Mutating a minibinder against a Flavobacterium lipocalin-like protein

The target was a lipocalin-like domain-containing protein from Flavobacterium: MKSFSKFGLVLWFSAILLTSCGGDDNPSTPASIVAKWTPTRTIISANGGNISSDYVGNEPGCDKDYIEFTATNAFNNVVFFKDASNVCTPSAAEPATYSKTDNSLVITGDVYGGTYEIIRLTNSELRIKSEETNAGVTTSTSRYFRKVVE

The starting design was a 93-residue minibinder: DEELEKLIRGLRYARLEVDYRGEEKLEVDVFIDRENNRIYLIGPNPDDPSHRPSIPFLYEVLRLIFPDFTLEELPEDSELAKAIIEYFRRRFQ

The two are predicted to dock like this:
């Protein structure tokens, strides 16, 4: 399938990051989900294949979008956008909560509402997975996040 | 003109990587208009008789994930596609 014209392809690859290894993937103590987490990637699996995308919802020139799990079981989903005056503005939070038991995560409210399996939780990475069956087709969605450094 | 600019400013971009049954990986740029429940795809043509099986797979999955959205393919030389490409080219320079 055709990409953008000859110059569009180059512009869209402006930052293939070579992530330096600075985080660790194997804490001996249990990592906490209580943090802010910026989305990095989504992978959707269905019979026959996968569709994946880097997270590109961030508004250029603004802080990165994030989700937050608080110590009081609140769930926040913060999206930054530029208003009519070109000023970065965080989205208004809708009331939402979460419940975590072992690797089971339930979010109640927000567009992230649903039941998830925690596939990976370290001091730097969170990966959650959900499954949905529609018209006999099962899709599995894995969402990747990196912890926001204060 | 202002109407077009407002439309484009509201789009969200994603580059989808499609892996289907050992076919060569397909990359598709999509532009999501959440206000009008529409997804623009630039490049793929699901009605092309020579299309790859990964294209119908992509459309099937997008319809499952975005059931209330209209999927609209745009030829690369259409006026709307040119405007979208130009806007996003400027933002990522």
């Amino acid at each position: 399938m055709k990409s953008f014209s000859k110059f569009g392809l180059v512009l869209w690859f402006s930052a293939i990051l070579l992530t330096s290894c600075g985080g660790d993937d194997n804490p001996s103590t249990p990592a906490s989900i209580v943090a802010k987490w910026t989305p990095t990637r989504t992978i959707i699996s269905a019979n026959g294949g996968n569709i994946s995308s880097d997270y590109v919802g961030n508004e250029p020139g603004c802080d990165k979008d994030y989700i937050e799990f608080t110590a009081t079981n609140a769930f926040n989903n913060v999206v930054f956008f530029k208003d009519a005056s070109n000023v970065c503005t965080p989205s208004a939070a809708e009331p939402a909560t979460y419940s975590k038991t072992d690797n089971s995560l339930v979010i109640t409210g927000d567009v992230y509402g649903g039941t998830y399996e925690i596939i990976r939780l370290t001091n730097s990475e969170l990966r959650i997975k959900s499954e949905e069956t529609n018209a006999g087709v099962t899709t599995s969605t894995s969402r990747y996040f990196r912890k926001v450094v204060e | 003109d202002e109407e077009l600019e407002k439309l484009i400013r509201g789009l969200r971009y994603a580059r989808l990587e499609v892996d289907y049954r050992g076919e060569e990986k397909l990359e598709v740029d999509v532009f999501i208009d959440r206000e009008n429940n529409r997804i623009y795809l630039i490049g793929p043509n699901p009605d092309d008789p020579s299309h790859r099986p990964s294209i119908p797979f992509l459309y099937e999955v997008l319809r499952l994930i975005f059931p209330d959205f209209t999927l609209e393919e745009l030829p690369e030389d259409s006026e709307l596609a040119k405007a979208i490409i130009e806007y996003f080219r400027r933002r990522f320079q």

All structures and binding outcomes here are computed predictions, untested by experiment.

The binder's first strand paired with a target strand, with backbone hydrogen bonds joining Arg15, Glu17, Asp19 and Arg21 to target Ser53, Ser52, Asn50 and Gly48, respectively. Leu16 and Val18 gathered around target Ile51, as did Phe57 and Val61 from the second helix. Further along that helix, Leu64 met target Val137 and Ile65 met target Ile44. Salt bridges linked Glu17 to target Arg41 and Arg91 to target Glu59. Throughout, residues belong to the binder unless assigned to the target, and the parent is the best design so far.

1. Mutating Arg12 to Tyr, Tyr13 to Arg and Arg89 to Ala sent computed binding sharply down. On the first strand, position 12 lost its faint contact with target Tyr55, Gly57 and Val79, while position 13 still grazed target Val56. Position 89, in the third helix, stayed unengaged. The binder shifted, bringing Phe57 against target Asn50 but separating Tyr20 from target Gly48 and breaking the Arg91 salt bridge, which may explain the drop.

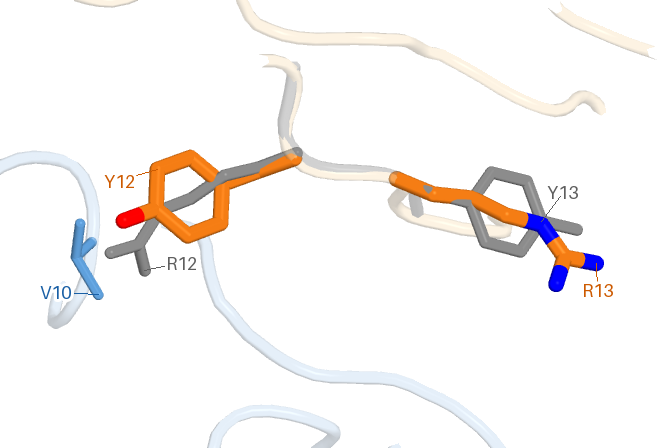
Arg12 to Tyr and Tyr13 to Arg are shown with target Val10, with old side chains gray, new ones orange and the target blue. Only one of the repeated predictions is pictured each time, with dashes for its possible hydrogen bonds; the discussion ignores those that don't recur across predictions.

2. Changing Asp19 to Glu and Pro44 to Arg was predicted to be neutral. Position 19 kept its hydrogen bond to target Asn50, a link between backbones that need not depend on side-chain length. Loop position 44 had no lasting target contact in either form.

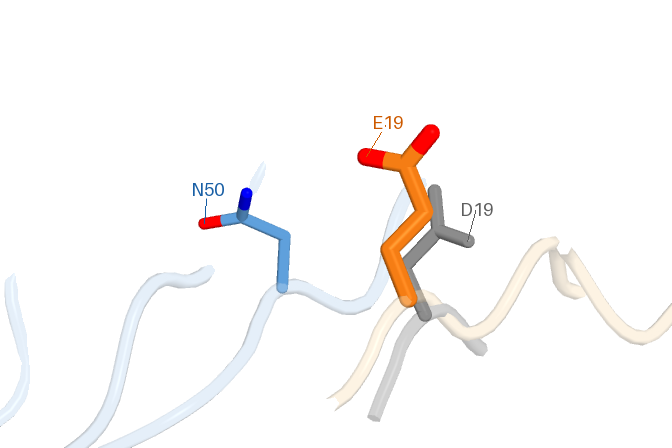
Asp19 to Glu is shown beside target Asn50.

3. The variant carrying Tyr20 to Lys, Asn45 to Asp and Phe92 to Tyr ranked far lower than the parent. Tyr20 had rested against target Gly48, whereas lysine only brushed target Gly48 and Gly49. In the third helix, Tyr92 gained a hydrogen bond to the backbone of target Val56, and loop position 45 stayed off the interface. No single mutation could be blamed.

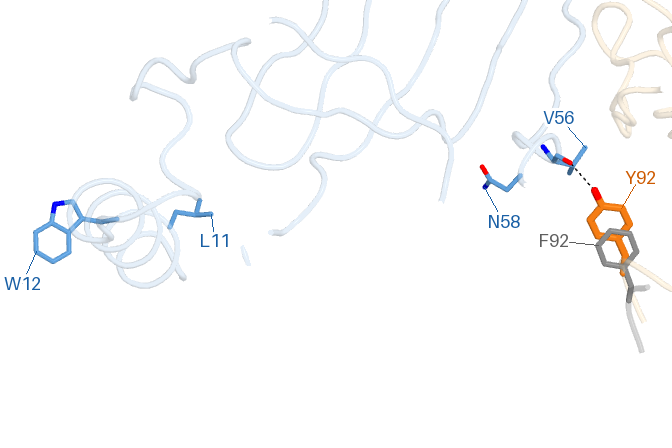
Phe92 to Tyr appears with target Leu11, Trp12, Val56 and Asn58.

4. With Asp29 to Ile and Phe92 to Val, the design was expected to be a weaker binder. Second-strand position 29 lost its contact with target Phe4, and neither residue at 92 engaged the target steadily. The lost contact or the accompanying shift in pose may have been responsible.

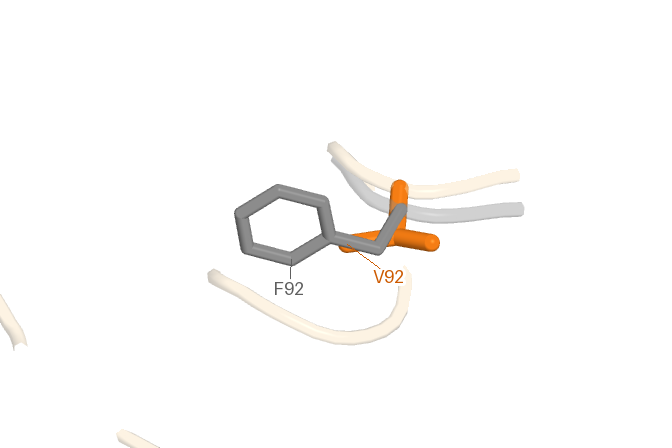
Phe92 to Val is shown with no target residue close enough to draw.

5. Combining Glu27 to Asn, Glu76 to His and Phe88 to Ser underperformed badly in silico. None of these positions held a steady target contact before or after, so direct contacts do not explain the result. Losing a large hydrophobic group from the third helix might have disturbed the binder's own packing. The pose moved, and Phe57 parted from target Ala46.

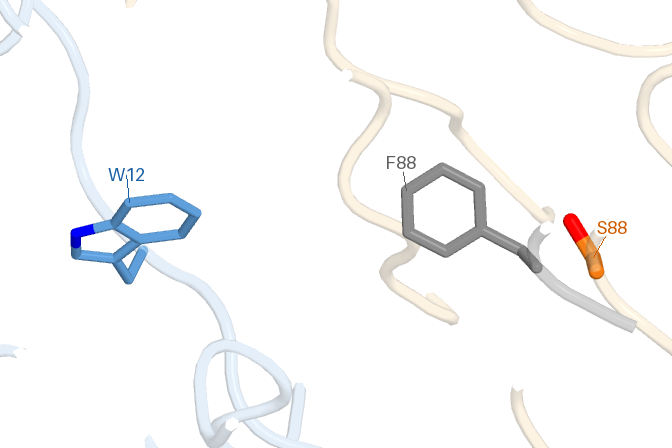
Phe88 to Ser is drawn with target Trp12.

6. Together, Arg12 to Phe and Leu64 to Pro were predicted to be strongly deleterious. Arg12 had skimmed the target and Leu64 had leaned on target Val137, but the variant could not be placed reliably. Proline lacks the backbone hydrogen that helical bonding requires, so it may have distorted the second helix.

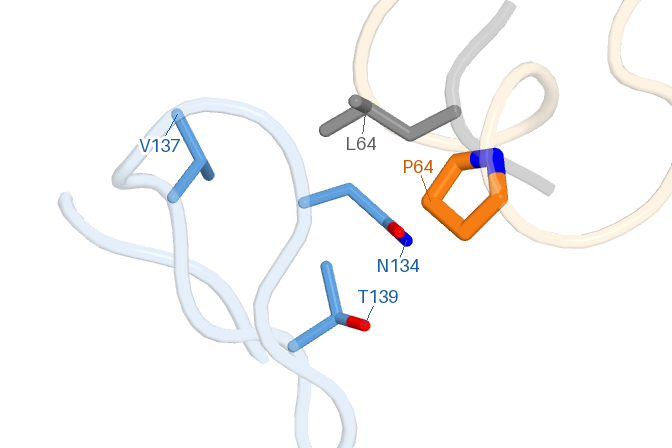
Leu64 to Pro is overlaid on the parent's pose near target Asn134, Val137 and Thr139.

7. After Arg12 to Gln and Leu16 to Ala, computed binding fell steeply. The pose was too uncertain to assign new contacts. Alanine would probably cover target Ile51 less fully than leucine had, although losing the light contacts of Arg12 could also have mattered.

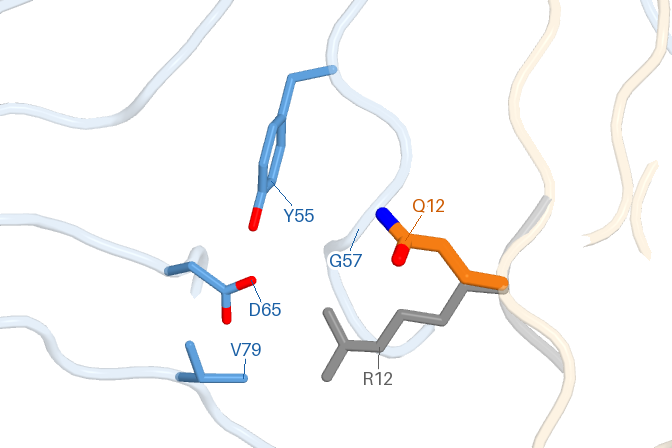
Arg12 to Gln is overlaid on the parent's pose near target Tyr55, Gly57, Asp65 and Val79.

8. Pairing Tyr20 to Thr with Ile55 to Phe gave a variant that ranked much lower. No dependable pose emerged. Threonine may have replaced the ring against target Gly48 poorly, or the bulkier residue at 55, a second-helix site previously off the interface, may have crowded the fold.

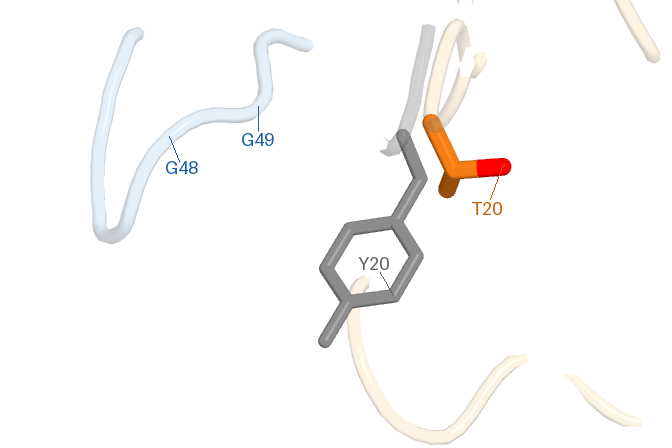
Tyr20 to Thr appears beside target Gly48 and Gly49.

9. Pro44 to Val and Arg89 to Lys left computed binding essentially unchanged. The pose moved, but neither site engaged the target steadily before or after. The starting design remained the parent.

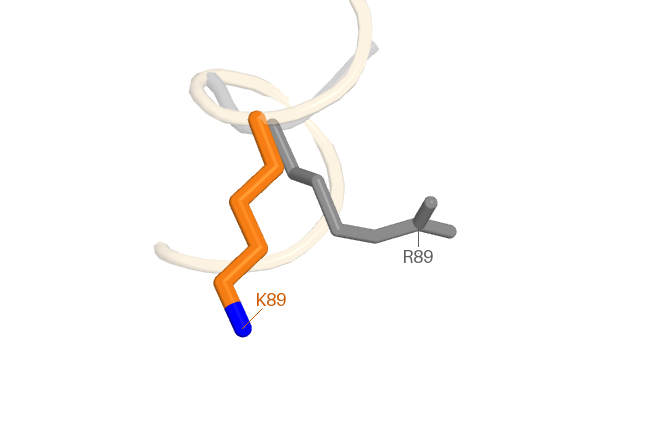
Arg89 to Lys is shown without any target residue in drawing range.

10. The variant with Arg34 to His and Arg91 to Lys outperformed the parent in silico, and both mutations were carried forward. In the third helix, Lys91 preserved the positive charge, the salt bridge to target Glu59 and the packing against target Pro60. Loop position 34 stayed out of steady contact. The binder shifted, but the contacts at these sites offer no clear reason for the gain.

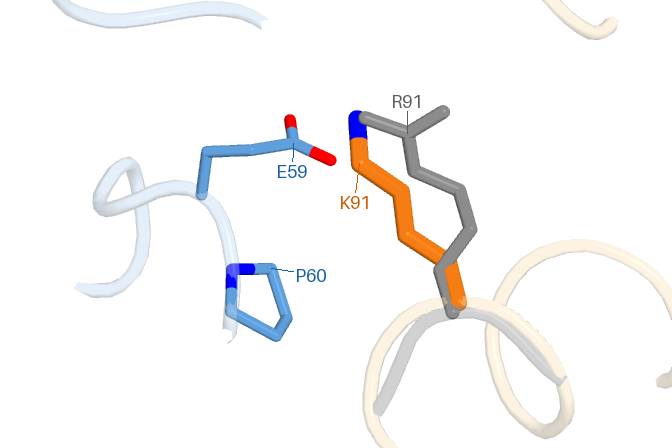
Arg91 to Lys is drawn with target Glu59 and Pro60.

11. Tyr20 to Lys and Phe92 to Tyr ranked about level with the new parent. Lys20 again only skimmed target Gly48 and Gly49, while Phe57 picked up contact with target Gly48. Phe92 by now lay against target Pro60, and tyrosine did likewise. The contrast with variant 3 casts suspicion on Asn45 to Asp, although the parents also differed.

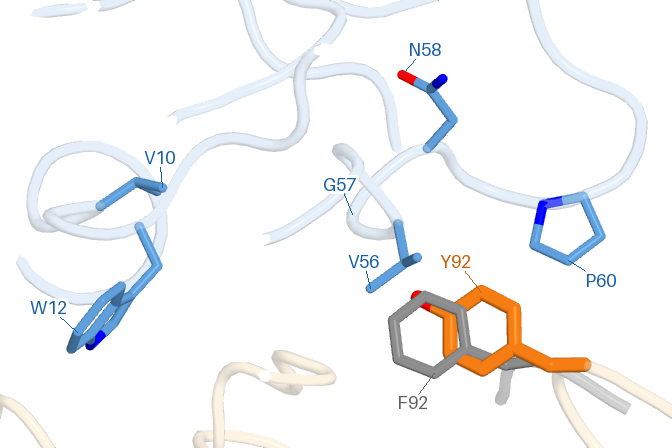
Phe92 to Tyr is shown among target residues including Val56, Asn58 and Pro60.

12. Arg15 to Pro, Asp19 to Glu and Ile65 to Lys were jointly predicted to be beneficial, and this variant became the parent. Pro15 gave up arginine's contacts with target Ser5 and Leu11, kept the backbone bond to target Ser53 and settled against target Val56. Glu19 still paired with target Asn50. Lys65 retained contact with target Ile44, now also touched by Val61, and added a salt bridge to target Glu132 and a hydrogen bond to target Thr141. Lysine plausibly suits this site because its hydrocarbon stem can pack while its charged tip reaches polar partners, but its contribution was not isolated.

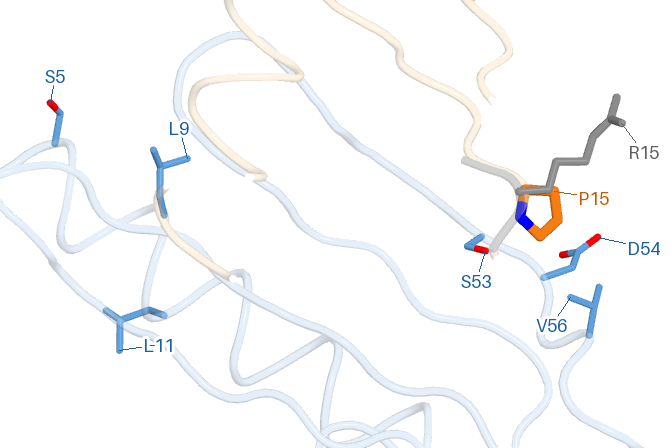
Arg15 to Pro appears with target residues including Ser5, Leu11, Ser53 and Val56.

13. Introducing Leu16 to Met, Glu17 to Arg and Phe92 to Tyr made little difference to computed binding. Methionine, flexible and hydrophobic, still covered target Ile51. Arg17 kept the backbone bond to target Ser52, and the charge reversal was perhaps tolerated because the parent already lacked the salt bridge to target Arg41. Tyr92 stayed on target Pro60 and added a hydrogen bond to the backbone of target Val56. The parent was retained.

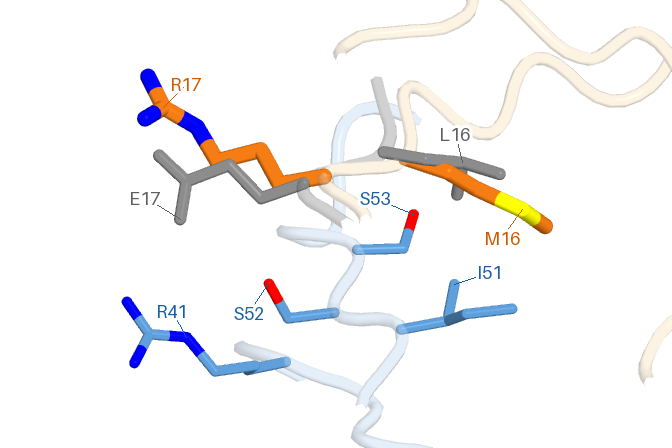
Leu16 to Met and Glu17 to Arg are shown with target Arg41, Ile51, Ser52 and Ser53.

14. A variant with Arg12 to His, Leu16 to Phe and Leu58 to Gly was expected to be a far weaker binder. Its placement was unreliable. In the parent, Arg12 had grazed target Tyr55, while Leu16 and, marginally, Leu58 had touched target Ile51. Phenylalanine may have overfilled that space, or glycine may have loosened the second helix.

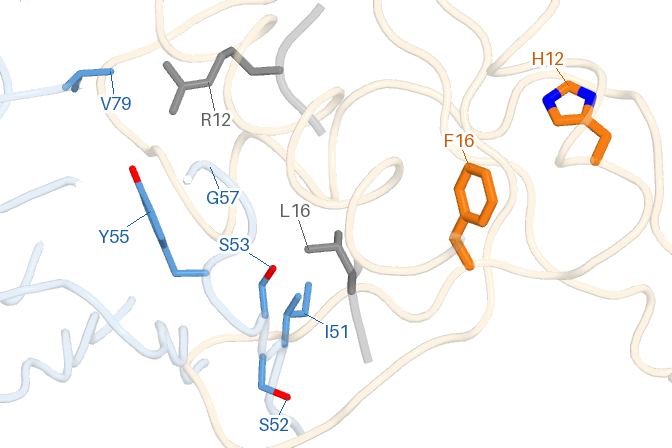
Leu16 to Phe and Arg12 to His are overlaid on the parent's pose near target residues including Ile51 and Tyr55.

15. With Pro15 to Ser, Phe57 to Leu and Val61 to Asp, the design ranked far below the parent. It adopted a different pose, and position 15 lost its contacts. Leu57 still met target Ile51 but left target Ala46 and Gly49. Asp61 abandoned target Ile44 and Ile51 for other contacts, including a salt bridge to target Arg143. Burying a charge against isoleucines is costly, which may have driven the rearrangement.

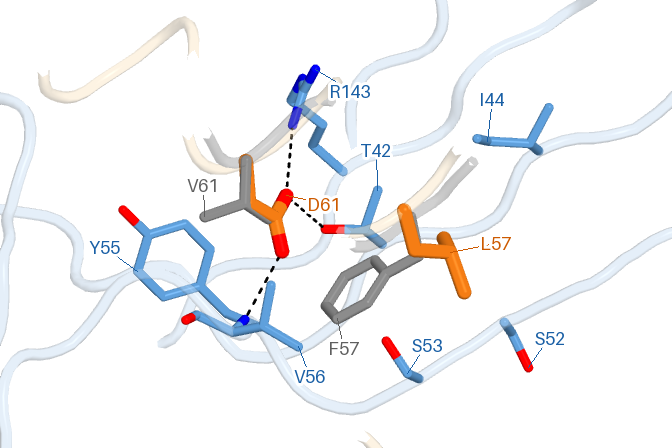
Phe57 to Leu and Val61 to Asp appear with target residues including Thr42, Ile44, Val56 and Arg143.

The best design was variant 12, which ranked far higher than the start in silico. It carried Arg15 to Pro, Asp19 to Glu, Arg34 to His, Ile65 to Lys and Arg91 to Lys: DEELEKLIRGLRYAPLEVEYRGEEKLEVDVFIDHENNRIYLIGPNPDDPSHRPSIPFLYEVLRLKFPDFTLEELPEDSELAKAIIEYFRRKFQ

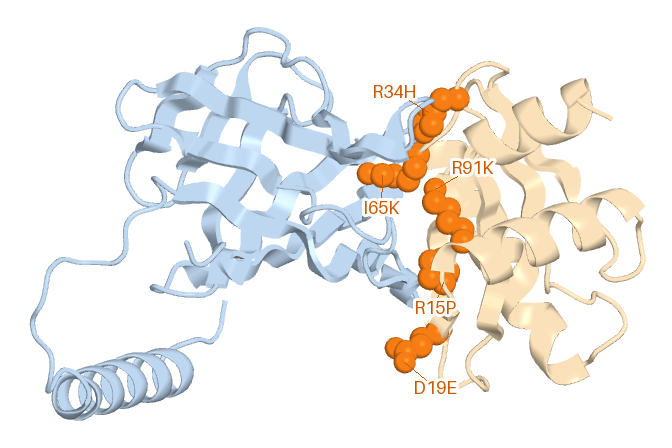
The final complex shows the target in pale blue and the binder in pale orange, with side chains that differ from the start as orange spheres.

For this target, the predictions favor a binder whose backbone at positions 15, 17, 19 and 21 pairs with the target stretch from Gly48 to Ser53, with some freedom of side chain at 17 and 19. They favor hydrophobic residues at 16, 18, 57 and 61 around target Ile51, with leucine or methionine at 16, and leucine at 64 against target Val137. At the edges, the preferred arrangement has proline at 15 against target Val56, lysines at 65 and 91 facing target Glu132 and Glu59, and an aromatic ring at 92 on target Pro60.

The cautions are less certain, because every variant combined mutations. The predictions argue against charge at 61, a tiny or aromatic residue at 16, and proline or glycine in the second helix. They also discourage replacing Arg12 or Phe88 merely because those residues make little contact with the target.